Mutations at an antibody interface with a LexA repressor DNA-binding domain-containing protein

An arginine on one of the target's helices stood out at this site, facing two antibody aspartates between a hydrophobic patch and a short strand. The target was a LexA repressor DNA-binding domain-containing protein, and the binder was an antibody Fv. All structures were computed, and every change in binding reflects a model's assessment of the interface rather than a measurement.

Target sequence: MNIRGDHLTEREERILKCIREVIAERGEAPTIREIGRSVGLSSLSSVAYHLEQMEQLAVIRHAER

Starting design: VH: QVQLVQSGAEVKKPGSSVKVSCKASGGIVSLLLISWVRQAPGQGLEWMGWIVSALGKTNYAQKFQGRVIITADESSNTAYMELNSLKSEDTAVYYCAKARGEESGEYVVFDGGAFDIWGQGTMVTVSS VL: DIVLTQTPLSLPVSLGDQASISCRSSQSLVSAVGDNYLHWYLQKPGQSPKLLIYKASNRASGVPDRFSGSGSGTDFTLKISRVEAEDLGVYFCSQGSYNYTPTFGAGTKLELK

This is the structural model for those sequences.
């Protein structure tokens, strides 16, 4: 079963836009802190939570470490 | 530049299975979002499912759930689509395609509905 | 279960004509931040589909600027300002994002009169 009723939240759409824009401008991803400032989240763990949710939906993937 | 090269045409009997391969070059298959899309003769395109092997994630169209298995093999840099219990209406050209993505040093952002690189297609004919 | 309805299904043209193809979605395709997840492909005879336009209006790499996409929400248009012989084939609209099961329109055949 595909539970596609849970799409990106509005905040996660803004995170995605931030990531795309920074990659377009600089060729590298924004930091977690930059994402937080861009979308109004002061907690780094809140940003990390959203990035994890986005990864679970295959919207993003971490590059190899 | 990523390229996708698929296995050759197949003729199958009803009730059998087919496994189509999609070999990537210019990229690592496990890091791509690979979709499978089919096109019956004279008809439109039908999405079957996708895989992001590095995430351990697959997603199948409801129509094919239970009949389709999409996998990837890192050692051969190849994705596979297996369709079981074949029927005559499964006669189609089967394509693999990769989603458009934006890459950086830390993240890859997938654009899961826009497919920018397609394999050449594999004709699968199901007849008795 | 998003249905895409393309019009027309067949579009006869002369070389040099403007061409316009419509795609209507059964549901809105706009995201909370204004992105429209509607894409356009061209499939030439005997070939795989080729991405022309992604997210309603962005030309894919290598696509000539005579192709343009527009629209928002449920109504989308692909325009070709001056049809060339290499533009002939079947045009598909497609909806899709990481949150939707991708679907395709039935296609519009662009062909010579």

Heavy- and light-chain residues carry the prefixes H: and L: and are numbered sequentially along each chain; target residues have no prefix. Initially, H:Asp111 and L:Asp35 formed salt bridges with that arginine, Arg20, while CDR-H3 paired its backbone with Val59, Arg61 and Ala63. Each mutant was compared with the reference, the best design up to that point.

The first mutant, with valine in place of H:Leu55 and asparagine in place of L:Val33, scored about level with the reference and was not kept. The CDR-H2 leucine had rested against Ala58 and Arg61, and the CDR-L1 valine against Glu13, Arg14 and Lys17. The mutant could not be placed reliably on the target, so its contacts remained uncertain.

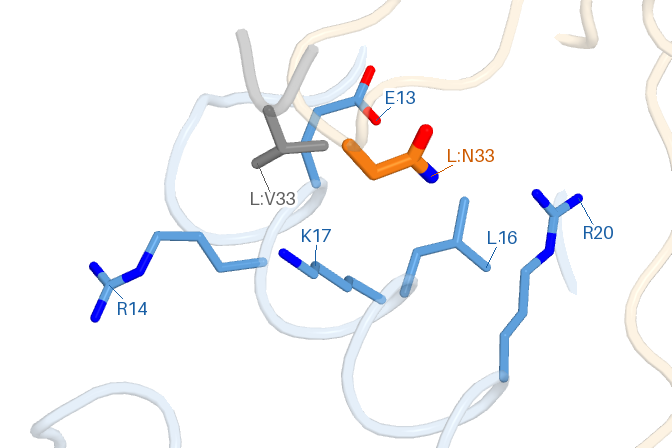
Asparagine (orange) in place of L:Val33 (gray), with target residues including Glu13, Arg14 and Lys17 in blue. Here and below, any dashes link polar atoms that lie close in one sampled model; the discussion ignores those that don't recur across predictions.

Arginine in place of H:Gly105, together with lysine in place of L:Asp35, was predicted to be neutral. The new CDR-H3 arginine formed a salt bridge with Glu28, whereas the lysine gave up the bridge to Arg20 and found no lasting partner. Gain and loss may have cancelled, and the reference stood.

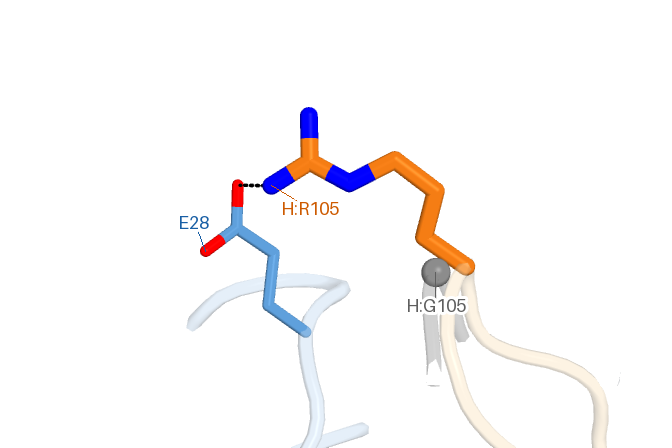
Arginine in place of H:Gly105, shown with Glu28.

Valine in place of H:Ser104 was expected to reduce affinity. The serine had lain against Ile23, Glu28 and Ala29 and hydrogen-bonded to the Ala29 backbone. A branched side chain without a hydroxyl may suit this loop poorly, but the mutant's pose was too uncertain to establish a cause.

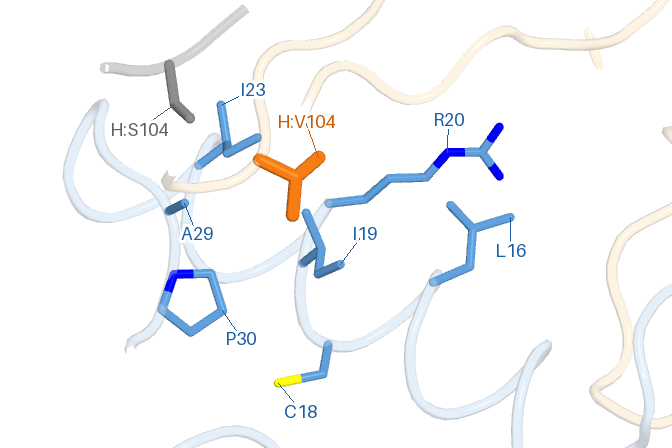
Valine in place of H:Ser104, overlaid on the earlier design's pose with Ile23, Ala29 and neighboring target residues.

The predicted effect of valine in place of L:Ala32 and glutamate in place of L:Asp35 was positive. The alanine had only grazed Glu10, whereas valine packed against Glu10 and Glu13. The longer acid preserved the bridge to Arg20, and H:Glu102 formed another, although H:Ser104 lost its hydrogen bond to Ala29. Either mutation could have been responsible, and both entered the reference.

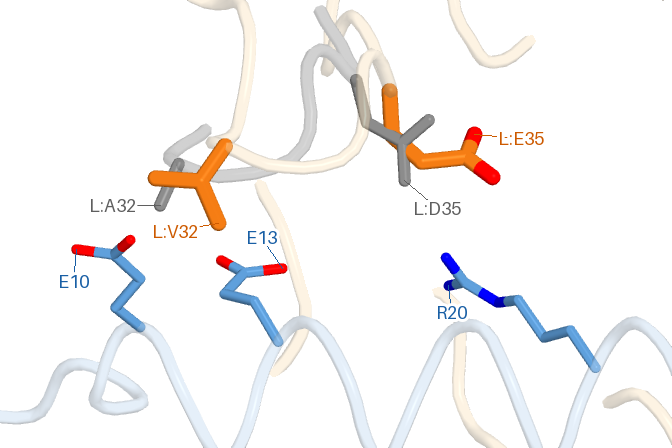
Valine in place of L:Ala32 and glutamate in place of L:Asp35, with Glu10, Glu13 and Arg20.

Tryptophan in place of H:Tyr107 scored below this new reference. The larger ring retained the contacts with Ile60 and His62 and added Ala29, Leu51 and Arg61. However, H:Ser104 shifted from Ala29 toward the backbone of Gly27 and Glu28, and H:Glu102 lost its bridge to Arg20. Accommodating the ring may have unsettled the rest of CDR-H3.

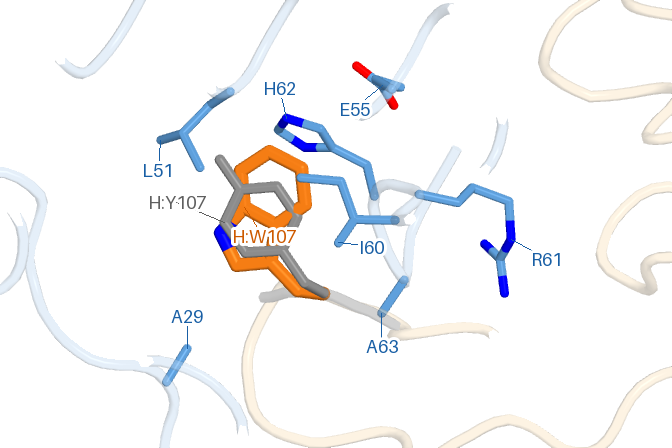
Tryptophan in place of H:Tyr107, with target residues including Leu51, Ile60 and His62.

Asparagine in place of H:Asp111 was computed to be unfavorable. The amide resembles aspartate in shape but lacks its charge, and it made only marginal contact with Arg20. Both this position and H:Glu102 lost their salt bridges, and H:Val108 no longer packed against Ala63.

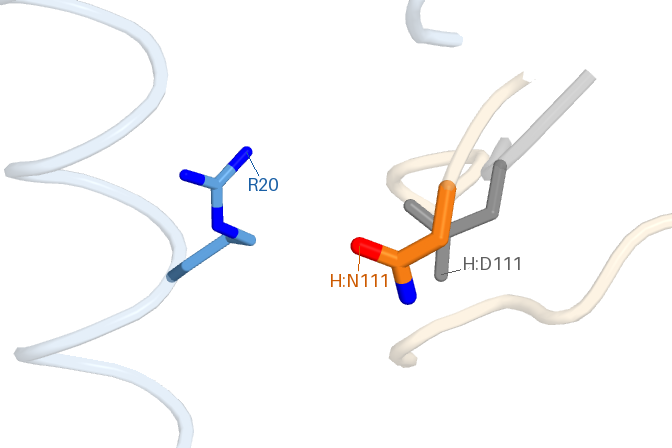
Asparagine in place of H:Asp111, shown with Arg20.

Leucine in place of H:Asp111 was predicted to be neutral, leaving the reference unchanged. The same two bridges disappeared, and the leucine made no persistent contact. Here, though, L:Tyr98 gained a hydrogen bond to Arg20, while L:Tyr37 switched from Arg20 to Glu13. This rearrangement may have compensated, so lost charge alone could not account for the asparagine result.

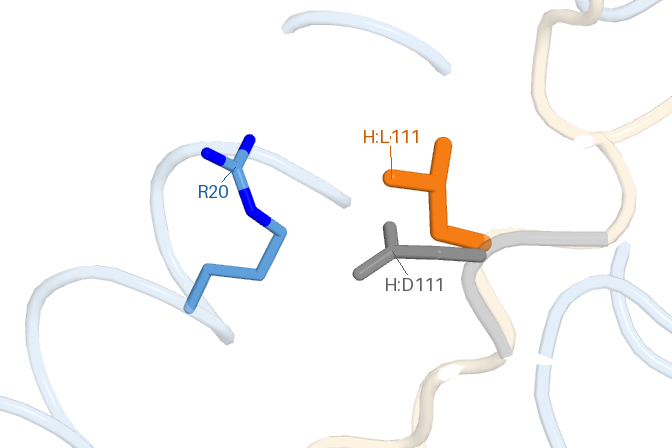
Leucine in place of H:Asp111, shown with Arg20.

Isoleucine in place of H:Gly112 was expected to enhance affinity and was carried forward. The glycine had no stable contact, and the isoleucine merely brushed Leu57 and Ala58. The benefit was probably indirect, perhaps through a less flexible CDR-H3: L:Tyr37 gained a hydrogen bond to Glu13, L:Tyr98 gained one to Arg20, and L:Asn99 packed against Leu8, although H:Val108 and H:Val109 lost some packing.

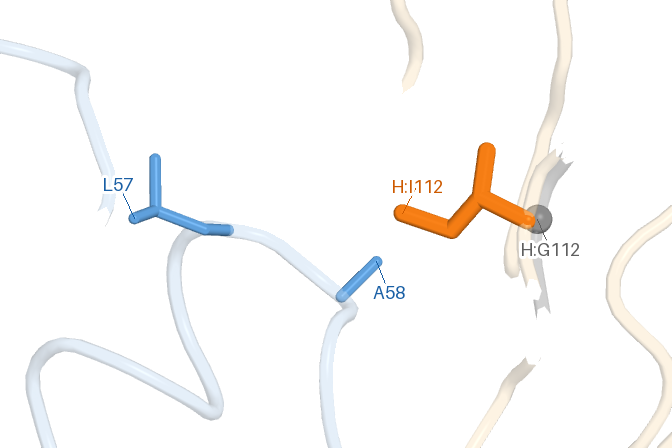
Isoleucine in place of H:Gly112, with Leu57 and Ala58.

A mutant with lysine in place of H:Leu31, aspartate in place of H:Gly105 and tryptophan in place of H:Tyr107 scored far above the reference and replaced it. The tryptophan packed against Leu51, Ile60, Arg61 and His62, and this time H:Glu102 kept its bridge and also reached Ile23. The CDR-H1 lysine preserved the leucine's packing and backbone hydrogen bond with Arg61. Yet it brought like charges together, as did the aspartate near Glu28, so the contacts did not explain the size of the gain. No single mutation could be credited.

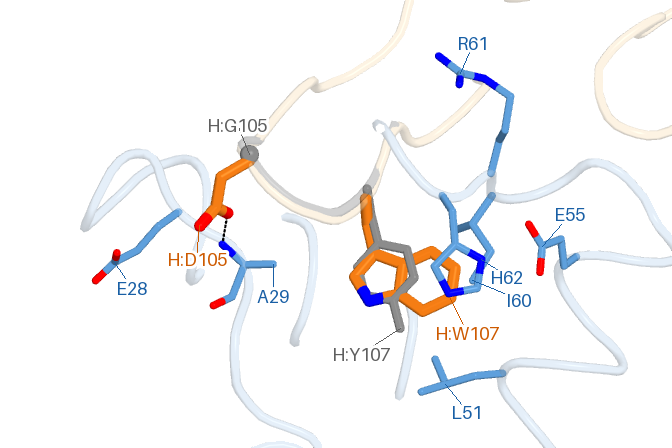
Tryptophan in place of H:Tyr107 and aspartate in place of H:Gly105, with target residues including Glu28, Leu51, Ile60 and His62.

In CDR-H2, tyrosine in place of H:Ala54 with serine in place of H:Lys57 was predicted to be deleterious. Unlike the small alanine, the tyrosine hydrogen-bonded to Glu55 and packed against Arg61, but H:Leu55 lost its own contact with that arginine. The short serine gave up the lysine's packing and hydrogen bond with Gln56. These losses apparently outweighed the additions.

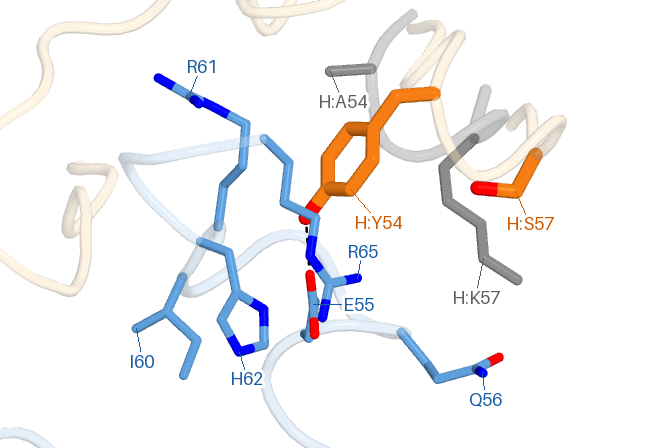
Tyrosine in place of H:Ala54 and serine in place of H:Lys57, with target residues including Glu55, Gln56 and Arg61.

Methionine in place of H:Leu55, asparagine in place of H:Phe110 and valine in place of H:Asp111 together had a strongly negative predicted effect. The methionine touched Glu55 but left Ala58 and Arg61. The asparagine kept the backbone pairing with Val59 and bonded to the Ala58 backbone, but lacked the ring's packing against Val59 and Arg61. The valine abandoned Arg20. Because leucine at H:111 had been tolerated earlier, the lost packing plausibly contributed.

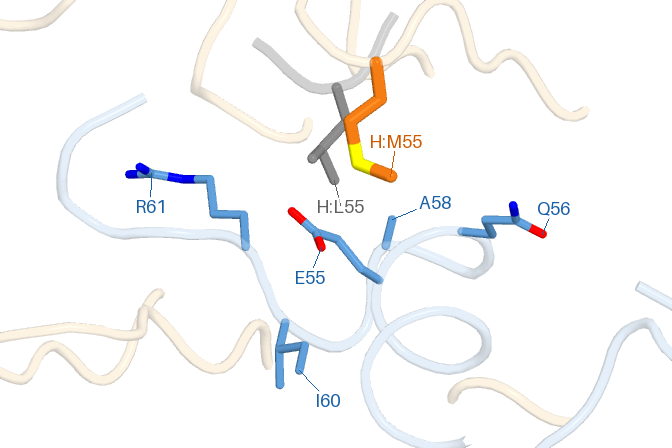
Methionine in place of H:Leu55, with target residues including Glu55, Ala58 and Arg61.

Tyrosine in place of H:Trp107, with phenylalanines in place of L:Tyr98 and L:Asn99, scored below the reference. The restored tyrosine regained Ala29 but lost Leu51 and Arg61. In CDR-L3, L:Phe98 lost Leu16 and the hydrogen bond to Arg20, while L:Phe99 kept His7 but exchanged packing and a backbone bond at Leu8 for contact with Glu13. Any of these could have mattered.

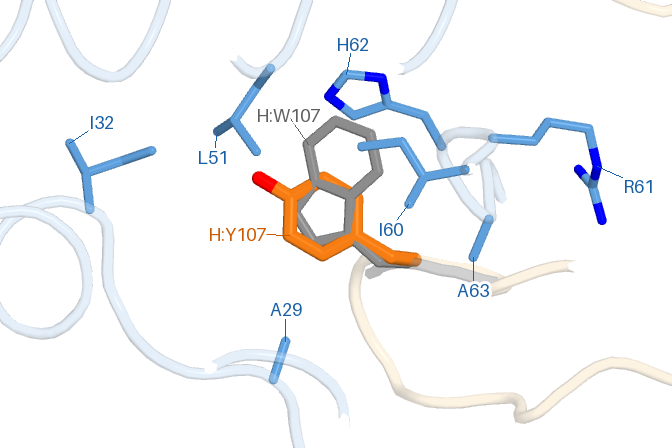
Tyrosine in place of H:Trp107, with target residues including Ala29, Ile60 and His62.

Tryptophan in place of L:Tyr98 was expected to reduce affinity. It still covered Leu8 and Val59 and reached Ala58, but lost Leu16 and the hydrogen bond to Arg20. The bond from L:Tyr37 to Glu13 also disappeared. Tyrosine seemed better suited to spanning the hydrophobic patch while offering a hydroxyl to the arginine.

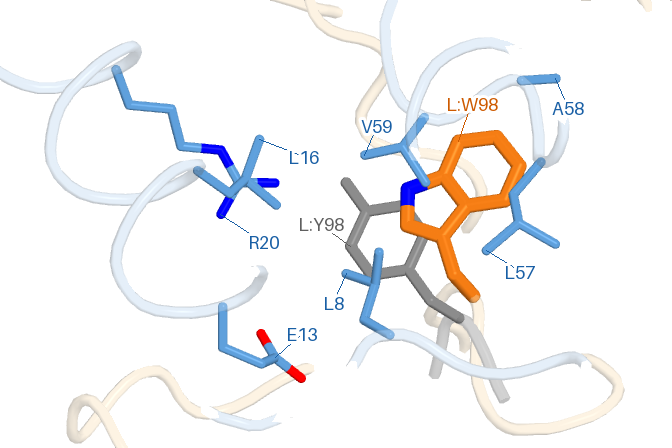
Tryptophan in place of L:Tyr98, with target residues including Leu8, Leu16, Arg20 and Val59.

Glycine in place of H:Trp107 was computed to be highly unfavorable. The packing against Leu51, Ile60, Arg61 and His62 gave way to glancing contacts along the strand. Removing the ring probably uncovered this surface and loosened the loop. Although tryptophan had not helped when first introduced alone, this reference evidently relied on a substantial side chain here.

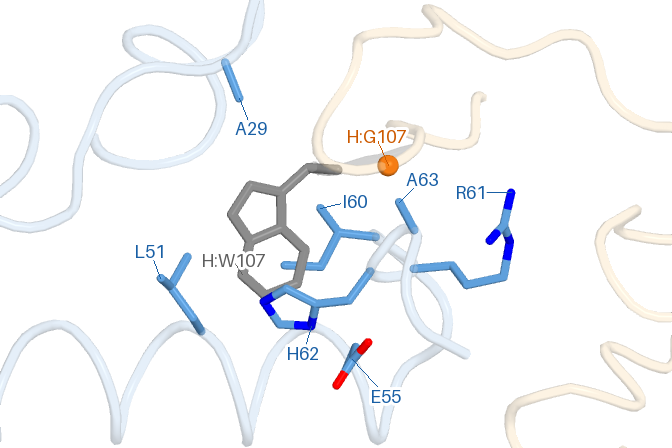
Glycine in place of H:Trp107, with target residues including Leu51, Ile60, Arg61 and His62.

The combination of glutamate in place of H:Lys31, aspartate in place of H:Val52 and isoleucine in place of H:Ser104 scored far below the reference. The aspartate formed a salt bridge with Arg61, but the glutamate kept only the backbone bond there. H:Leu55 lost Ala58 and Arg61, and H:Lys57 lost its bond to Gln56. The isoleucine added Gly27 to the serine's contacts. Complementary charge apparently could not offset the disturbed packing, though the three effects were inseparable.

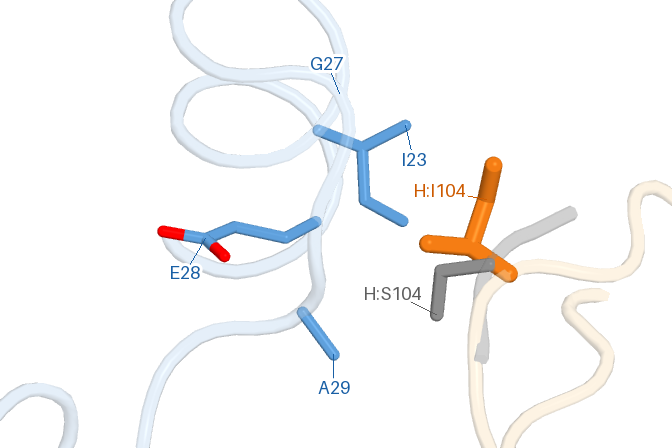
Isoleucine in place of H:Ser104, with Ile23, Gly27, Glu28 and Ala29.

Tyrosine in place of H:Lys31 with phenylalanine in place of L:Tyr98 was predicted to be deleterious. The tyrosine kept the packing and backbone bond with Arg61 and added Glu64. The phenylalanine retained Val59 but lost Leu8, Leu16 and Arg20. That loss resembled those of the other L:98 mutants, making it the likelier, though unproven, cause.

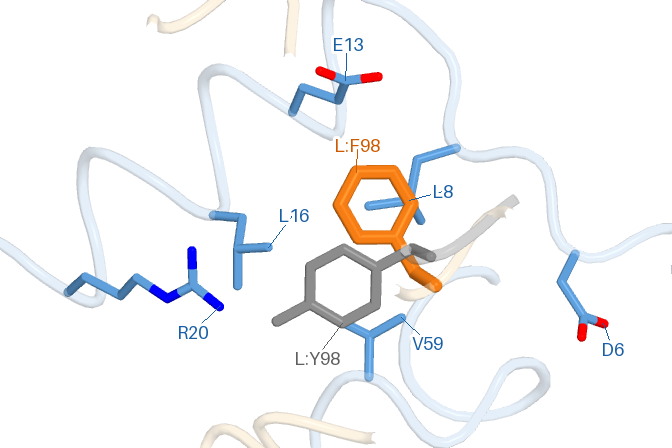
Phenylalanine in place of L:Tyr98, with target residues including Leu8, Leu16, Arg20 and Val59.

The best design was the ninth mutant, carrying H:Lys31, H:Asp105, H:Trp107, H:Ile112, L:Val32 and L:Glu35. It scored far above the starting design, and its interface was modelled with confidence.

Final design: VH: QVQLVQSGAEVKKPGSSVKVSCKASGGIVSKLLISWVRQAPGQGLEWMGWIVSALGKTNYAQKFQGRVIITADESSNTAYMELNSLKSEDTAVYYCAKARGEESDEWVVFDIGAFDIWGQGTMVTVSS VL: DIVLTQTPLSLPVSLGDQASISCRSSQSLVSVVGENYLHWYLQKPGQSPKLLIYKASNRASGVPDRFSGSGSGTDFTLKISRVEAEDLGVYFCSQGSYNYTPTFGAGTKLELK

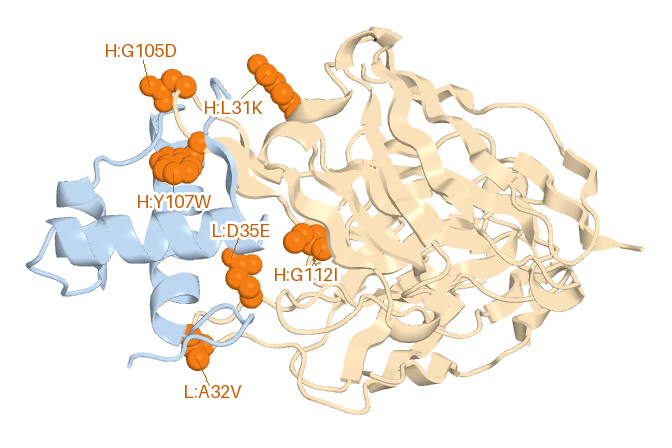
The final complex, with the target pale blue, the binder pale orange and side chains differing from the start as orange spheres.

Overall, the predictions favored a CDR-H3 backbone paired with Val59, Arg61 and Ala63 and flanked by aromatic side chains: H:Phe110 over Val59 and Arg61, and a ring at H:107 over Ile60 and His62, with tryptophan's value depending on its context. They favored surrounding Arg20 with acids at H:102, H:111 and L:35 and with the hydroxyls of L:Tyr37 and L:Tyr98, although the H:111 charge could be replaced in one case. The preferred design also had isoleucine at H:112, valine at L:32 against Glu10, leucine at H:55 against Ala58 and Arg61, and lysine at H:57 reaching Gln56.

The predictions argued against removing the H:107 ring, replacing L:Tyr98, putting branched hydrophobic residues at H:104, or trading packing around Arg61 for polar contacts. Since many mutations were tested only in combination, the clearest single-position evidence concerned H:107, H:112 and L:98.